# Side-chain swaps in a minibinder against a DUF1993 protein

How can one small protein satisfy a surface that mixes charged side chains, greasy patches and loop backbone? Charges favor opposite charges, hydrophobic groups favor burial, and backbone needs precisely placed hydrogen-bond partners. Such a site is found on our target, a DUF1993 domain-containing protein from Rhodobacterales. Every structure and outcome here is computed, not measured.

Target sequence: MAAPALYQASVPVFLHYLEQARGLVSACRGRPELLEGKLAPDMFSAAQQFATAAGFSLRGTFPLIGEPVPEFPSAAMDREGILTRIDFAHERLVTMDPAAFEGAEARRIRHLAGFADLDQRGADYLNLFAIPNFMFHLSIGFAVLRQGGMDIGKADFDGLHDYPPGFRF

Starting 86-residue binder: SEEEEAAKAWISRNAGAMPDIMQAALTGDMSKLNPEYKRVARKLRKAAKKSPEFKKALRRILNQGYAIREEAEALVKAVVEVPDDD

In silico complex, binder last:
């Protein structure tokens, strides 16, 4: 039987991009200070961007099935700490039961976005809130690393594009 | 209240620094903060010393990267707290 629509729209998407995030953060091994960079003074550092993205992968799935969002095992924000967060989120998502997503589209999810109280149906929660915020933080994390001089481009971001050697859009 | 709205605005304007401010409040190490951020970190630290619940909330917000309603309200109130630093 086919997995529920909101499972297919969430868990495989988050898993794919957690794997891409893992690769980007791993590539900072030689220059870990790049993770401390910020796109603007009032924005999160790249480390915090990747950590927040990992958080949205869990925050964007567990409420859909009526379960509490798992707590990360550590608040460490160095490269290894970020990798640990990504791996923790990935493991939790891999073990989610697709059948638990039955009825998720209509589930009412009350949550706080900044200081805004929101009450969204599961479909809107995922499509308007969780996925866009996951991608926002992941993209900014990528941008900070690229601006700092990492040899990364769109193919490293999405794992789907392919370009001739030396091209990094 | 006006004070709470001002605190929310301040937190929003300084969102990028909030993880560092909260970490300093929990550890007591203010050395990386500018004077304005130190003042807020001291307010949060004072509140965390008075309230184990608030200390847990700060730790959870830092660890999870977001606040639930009760934690956000507590954070705003701690920033509003009447300062002793005239």
């Amino acid at each position: 039987m086919a997995a529920p629509a909101l499972y297919q729209a969430s868990v495989p998407v988050f898993l794919h991009y957690l794997e891409q995030a893992r690769g980007l953060v791993s590539a900072c091994r030689g220059r870990p200070e790049l993770l401390e960079g910020k796109l603007a003074p009032d924005m999160f550092s790249a480390a915090q961007q990747f950590a927040t993205a990992a958080g949205f992968s869990l925050r964007g799935t567990f409420p859909l099935i009526g379960e509490p969002v798992p707590e990360f095992p550590s608040a460490a924000m160095d490269r290894e700490g970020i990798l640990t967060r990504i791996d923790f989120a990935h493991e939790r998502l891999v073990t989610m039961d697709p059948a638990a997503f039955e009825g998720a589209e209509a589930r009412r999810i009350r949550h706080l976005a900044g200081f805004a109280d929101l009450d969204q149906r599961g479909a809107d929660y995922l499509n308007l809130f969780a996925i866009p915020n996951f991608m926002f933080h992941l993209s900014i994390g990528f941008a900070v690393l690229r601006q700092g001089g990492m040899d990364i481009g769109k193919a490293d971001f999405d794992g789907l594009h392919d370009y001739p050697p030396g091209f990094r859009f | 209240s006006e004070e709470e709205e001002a605190a929310k605005a301040w937190i929003s304007r300084n969102a990028g620094a909030m993880p560092d401010i909260m970490q300093a409040a929990l550890t007591g190490d203010m050395s990386k903060l500018n004077p304005e951020y130190k003042r807020v970190a001291r307010k949060l630290r004072k509140a965390a010393k008075k309230s184990p619940e608030f200390k847990k909330a700060l730790r959870r917000i830092l660890n999870q990267g977001y606040a639930i309603r009760e934690e956000a309200e507590a954070l705003v109130k701690a920033v509003v707290e009447v300062p002793d630093d005239d």

Each step makes swaps in the current lead, the best binder so far, and is judged against it. Swaps made together share one outcome.

## Step 1: Asp20Ser and Asn63Tyr

Asp20Ser with Asn63Tyr makes predicted binding weaker. In binder helix 3, Asn63 hydrogen-bonds to the target's Arg85 and to the backbone of target Phe72 and Ala75. Tyrosine packs on target Pro73, Ser74 and Ala75 instead, keeping only its backbone bond to Arg85. Packing may be a poor trade for those polar bonds. Position 20, in helix 1, has no steady contact either way.

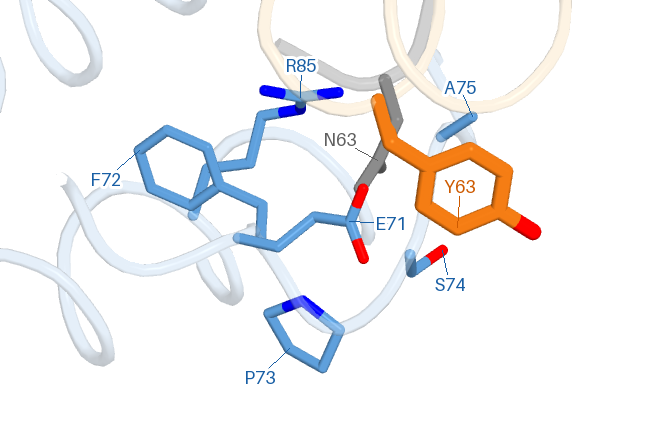
Asn63Tyr beside target Phe72 to Ala75 and Arg85, with the old side chain gray, the new one orange and the target blue. The close-ups each come from a single predicted structure, whose polar contacts are dashed; the discussion ignores those that don't recur across predictions.

## Step 2: Ser12Pro and Asp20Glu

With Ser12Pro and Asp20Glu, modelled binding drops. Yet the binder gains contacts: Glu20 forms a salt bridge with target Lys38, while Pro12 and Ala72 pack on target Phe115. These gains do not explain the result, though proline, lacking a backbone NH, may strain helix 1.

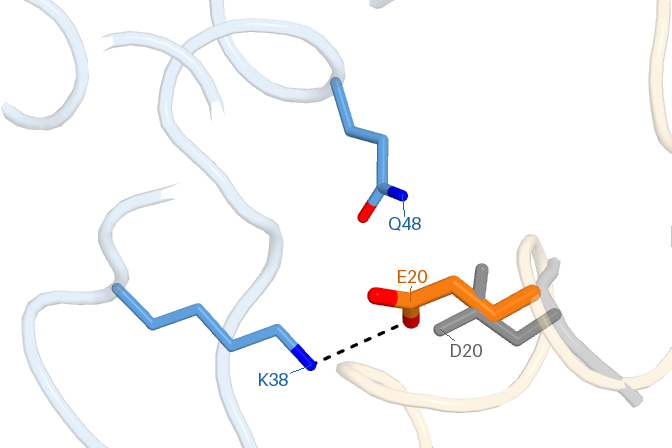
Asp20Glu with target Lys38 and Gln48.

## Step 3: Arg60Asn and Arg69Trp

The Arg60Asn and Arg69Trp swaps sharply reduce predicted affinity, leaving no reliable placement on the target. Binder Arg60 only grazes target Glu71, but Arg69, in helix 4, has a salt bridge with target Asp117. Neutral tryptophan cannot supply that pairing, a plausible cost.

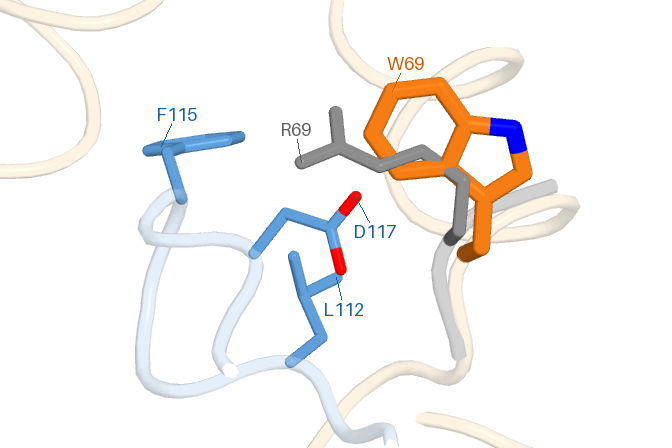
Arg69Trp with target Leu112, Phe115 and Asp117.

## Step 4: Ala15Ile and Tyr66Glu

Ala15Ile plus Tyr66Glu weakens computed binding. Binder Ile15 packs on target Phe44, which alanine hardly reaches. In a binder loop, Glu66 retains tyrosine's packing on target Arg59 and adds a salt bridge. Binder Arg60 also pairs with target Glu71. However, binder Asn63 loses a hydrogen bond to target Arg85, and binder Gln64 loses one to the target's Pro70 backbone, so local gains may carry costs nearby.

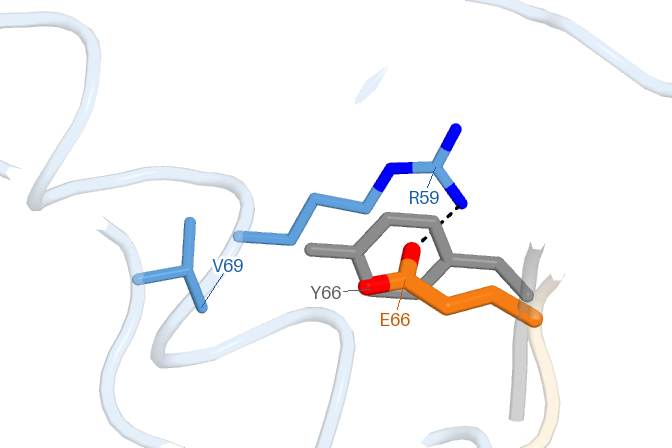
Tyr66Glu with target Arg59 and Val69.

## Step 5: Ser12Thr and Ile68Thr

With Ser12Thr and Ile68Thr, modelled binding rises, and this variant becomes the current lead. Like the residues they replace, Thr12 only brushes target Phe115, and Thr68, in the loop, only brushes target Leu112.

The effect is probably indirect. Binder Arg60 gains a salt bridge with target Glu71, and binder Asn63 a hydrogen bond to the target's Pro73 backbone. Binder Gln64 packs on target Phe72 while giving up its bond to Pro70. In this lead, binder Asp20 also pairs with target Lys38.

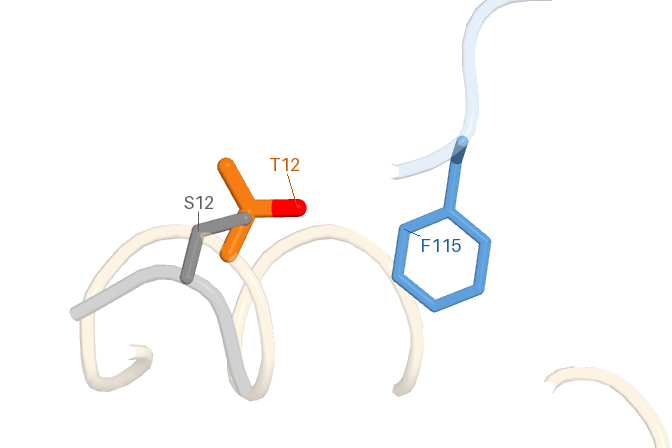
Ser12Thr with target Phe115.

## Step 6: Asp20Ala, Thr68Ile and Ala72Phe

The Asp20Ala, Thr68Ile and Ala72Phe swaps greatly reduce predicted affinity. Ala20 loses the bridge to target Lys38, and the restored Ile68 still just skims target Leu112. In helix 4, the new phenylalanine extends alanine's packing on target Phe115 to Leu112, but the binder shifts. Its Lys8 leaves target Phe115 and its Pro19 leaves target Phe44 and Gln48, while its Ala15 and Met18 meet Phe115. The bulky ring, the lost charge or both could be responsible.

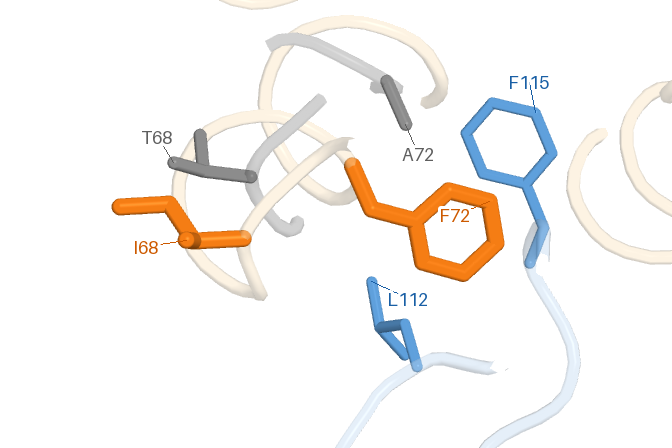
Ala72Phe and Thr68Ile with target Leu112 and Phe115.

## Step 7: Lys8Arg, Asp20Leu and Ala67Pro

Lys8Arg, Asp20Leu and Ala67Pro make predicted binding much weaker, with no trustworthy complex to inspect. Arginine changes a helix 1 side chain that packs on target Phe115, leucine cannot pair with target Lys38, and proline restricts the binder loop near target Leu112. Any of these might contribute.

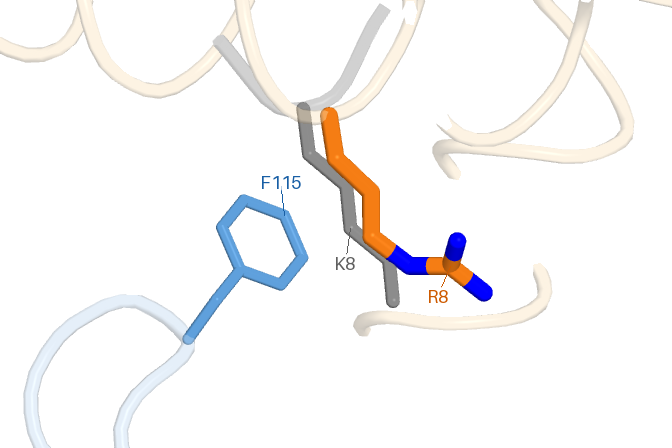
Lys8Arg with target Phe115.

## Step 8: Asp20Trp and Ala72Val

With Asp20Trp and Ala72Val, modelled binding drops steeply and the binder's position becomes uncertain. Tryptophan puts a large neutral ring where a small acid met target Lys38. Valine, replacing the alanine against target Phe115, branches close to the backbone and may suit helix 4 poorly.

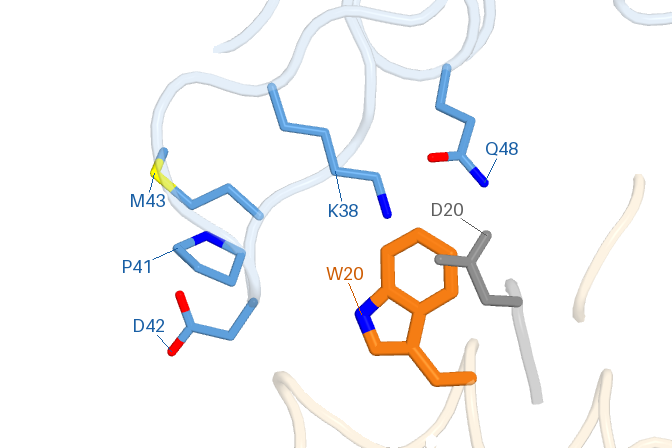
Asp20Trp with target Lys38, Asp42 and Gln48.

## Step 9: Gln64His, Tyr66Ser and Arg69Phe

The Gln64His, Tyr66Ser and Arg69Phe swaps cut predicted affinity heavily, yielding no dependable pose. All alter working contacts. Binder Gln64 packs on target Glu71 and Phe72 and hydrogen-bonds to the latter's backbone. Binder Tyr66 lies against target Arg59, offering far more surface than serine. Binder Arg69 now packs on target Leu112 as well as pairing with Asp117, which phenylalanine cannot do.

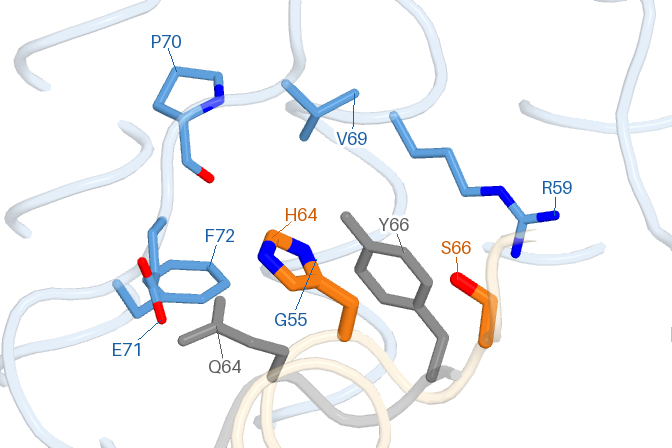
Gln64His and Tyr66Ser with target Arg59, Glu71 and Phe72.

## Step 10: Gly16Arg, Leu62Phe and Arg69Ile

Gly16Arg, Leu62Phe and Arg69Ile make computed binding far weaker. Binder Ile69 packs along target Arg110, His111 and Leu112 but forfeits the Asp117 salt bridge. Binder Phe62 loses leucine's faint touch on target Met77. Binder Arg16 packs on target Asp42, which glycine only skimmed, and may push helix 1 away: binder Pro19 leaves target Phe44 and Gln48, and binder Asp20 leaves target Lys38.

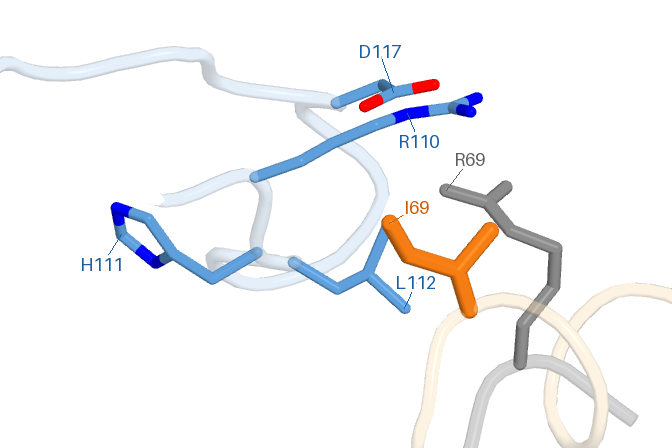
Arg69Ile with target Arg110, His111, Leu112 and Asp117.

## Step 11: Asn63Thr and Gly65Ile

With Asn63Thr and Gly65Ile, modelled binding falls sharply and no convincing arrangement emerges. Threonine is polar but lacks the amide that lets asparagine address both the target's loop backbone and Arg85. Isoleucine adds bulk and stiffness to the binder loop, where glycine lightly touches target Thr52.

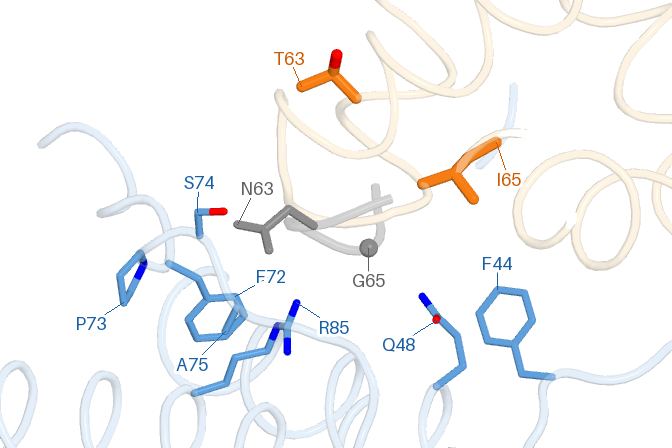
Asn63Thr and Gly65Ile, laid onto the current lead's pose, with target Phe44, Gln48, Phe72 to Ala75 and Arg85.

## Step 12: Ile11Leu and Asn63Lys

The Ile11Leu and Asn63Lys swaps reduce predicted affinity. Binder Leu11 packs on target Phe115 just as isoleucine does. Binder Lys63 packs along the target loop and keeps the bond to Pro73 and its own backbone bond to Arg85. It loses those to target Phe72 and Ala75, along with asparagine's additional bond to Arg85. An amide both donates and accepts hydrogen bonds, whereas lysine's amine only donates, which may matter here. Binder Arg69 also slips off target Leu112.

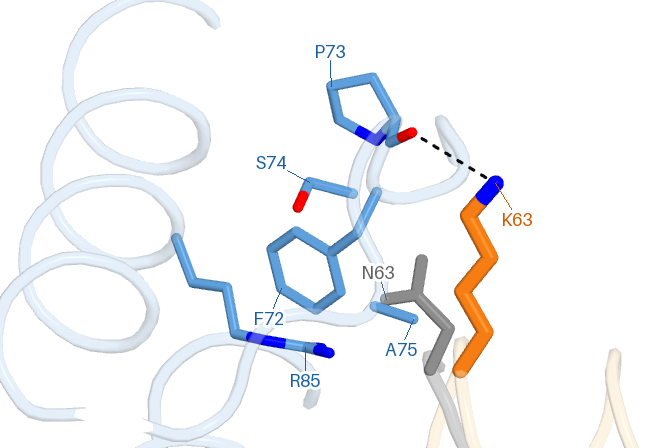
Asn63Lys with target Phe72 to Ala75 and Arg85.

## Step 13: Gly16Lys, Asn63Val and Arg69Asp

Gly16Lys, Asn63Val and Arg69Asp make predicted binding much weaker, and the complex cannot be placed with confidence. Lysine may crowd the target around Asp42, valine's side chain cannot hydrogen-bond, and aspartate would likely repel target Asp117.

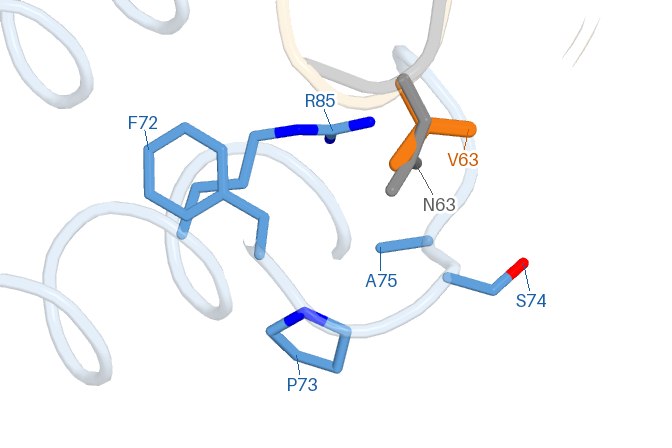
Asn63Val, laid onto the current lead's pose, with target Phe72 to Ala75 and Arg85.

## Step 14: Gln64Asp and Arg69Tyr

With Gln64Asp and Arg69Tyr, modelled binding drops steeply. Binder Tyr69 packs along target Arg110 to Leu112 and hydrogen-bonds to target Asp117 and the His111 backbone, but the salt bridge is gone. The shorter binder Asp64 scarcely reaches target Glu71 and Phe72, and binder Arg60 loses its bridge to Glu71. Tyrosine's many contacts apparently cannot cover these losses.

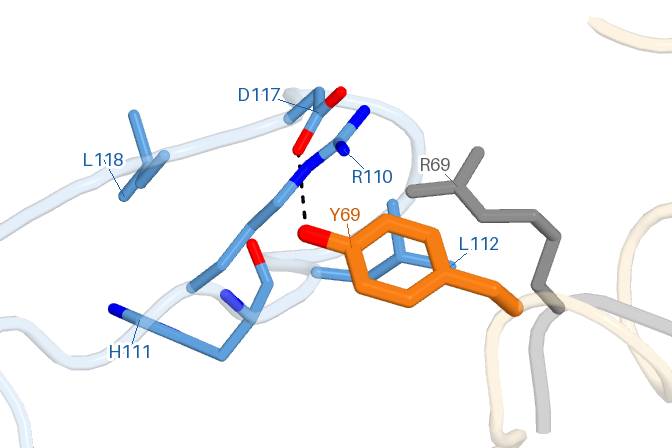
Arg69Tyr with target Arg110, His111, Leu112 and Asp117.

## Step 15: Arg60Lys, Gln64Asp and Val76Thr

The Arg60Lys, Gln64Asp and Val76Thr swaps strongly reduce predicted affinity, leaving the pose unresolved. Lysine keeps the charge facing target Glu71 but changes its geometry, and aspartate brings a like charge near that same acid. Threonine puts a hydroxyl where binder Val76 packs on target Phe115. Each could hurt despite looking modest.

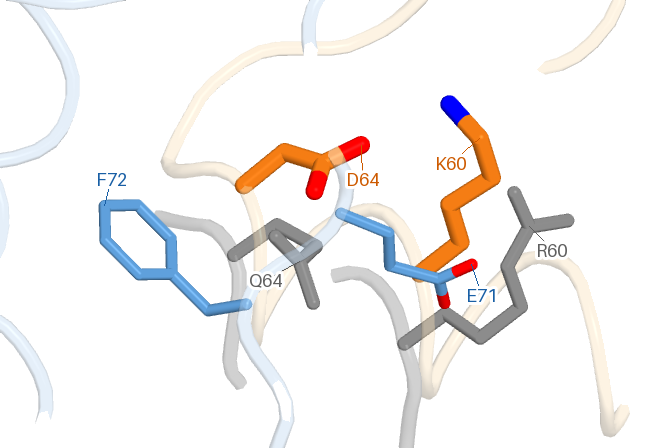
Gln64Asp and Arg60Lys with target Glu71 and Phe72.

## Step 16: Leu62Tyr, Ala72Leu and Leu75Ile

Leu62Tyr, Ala72Leu and Leu75Ile make predicted binding stronger, and this variant becomes the current lead. Binder Tyr62 packs on target Met77, which leucine only grazed. Binder Leu72 maintains the packing on target Phe115, perhaps fitting better than rigid phenylalanine or stubby valine. Position 75 has no steady contact before or after. Binder Arg69 gains a hydrogen bond to the target's Phe115 backbone. No single swap can be credited.

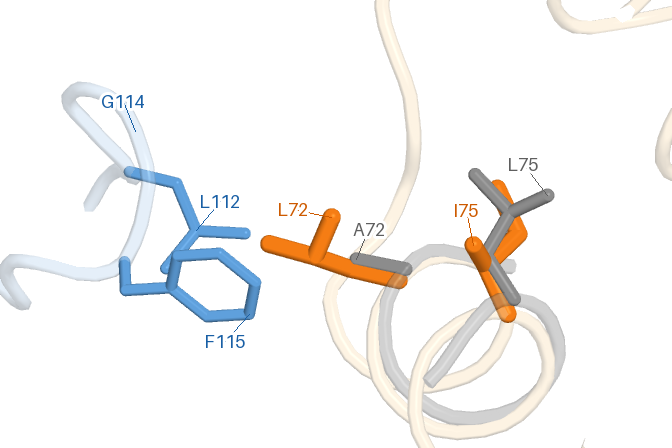
Ala72Leu and Leu75Ile with target Leu112, Gly114 and Phe115.

## What this target wants

The best design carries Ser12Thr, Leu62Tyr, Ile68Thr, Ala72Leu and Leu75Ile. It has a confidently modelled interface and is predicted to bind far better than the start.

Final binder: SEEEEAAKAWITRNAGAMPDIMQAALTGDMSKLNPEYKRVARKLRKAAKKSPEFKKALRRIYNQGYATREELEAIVKAVVEVPDDD

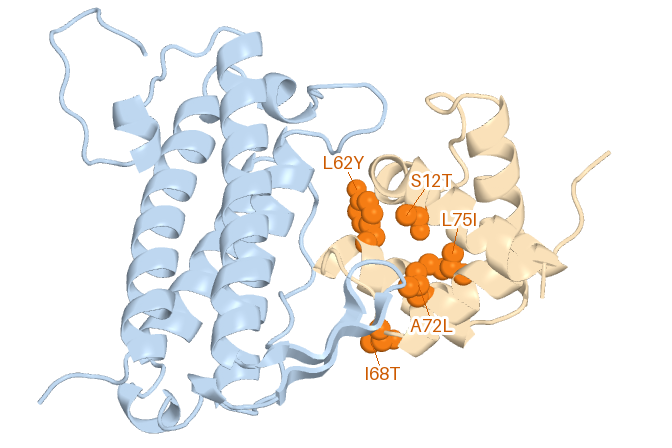
The final complex, with the target pale blue, the binder pale orange and the changed side chains as orange spheres.

The predictions favor keeping the binder's polar anchors: Asn63 for the target's loop backbone and Arg85, Gln64 for target Phe72, and the salt bridges from Arg69 to target Asp117, Arg60 to target Glu71 and Asp20 to target Lys38. Every variant replacing one of these fares worse, although always alongside other swaps.

They also favor nonpolar cover for target Phe115, supplied by binder Ile11, Leu72, Val76 and the hydrocarbon stem of Lys8. Binder Pro19 rests on target Phe44 and Gln48, while tyrosines at binder positions 62 and 66 meet target Met77 and Arg59.

The computed outcomes argue against long side chains at binder position 16, proline or bulk in the loop at 65 and 67, and trading a well-placed amide or charge for extra packing.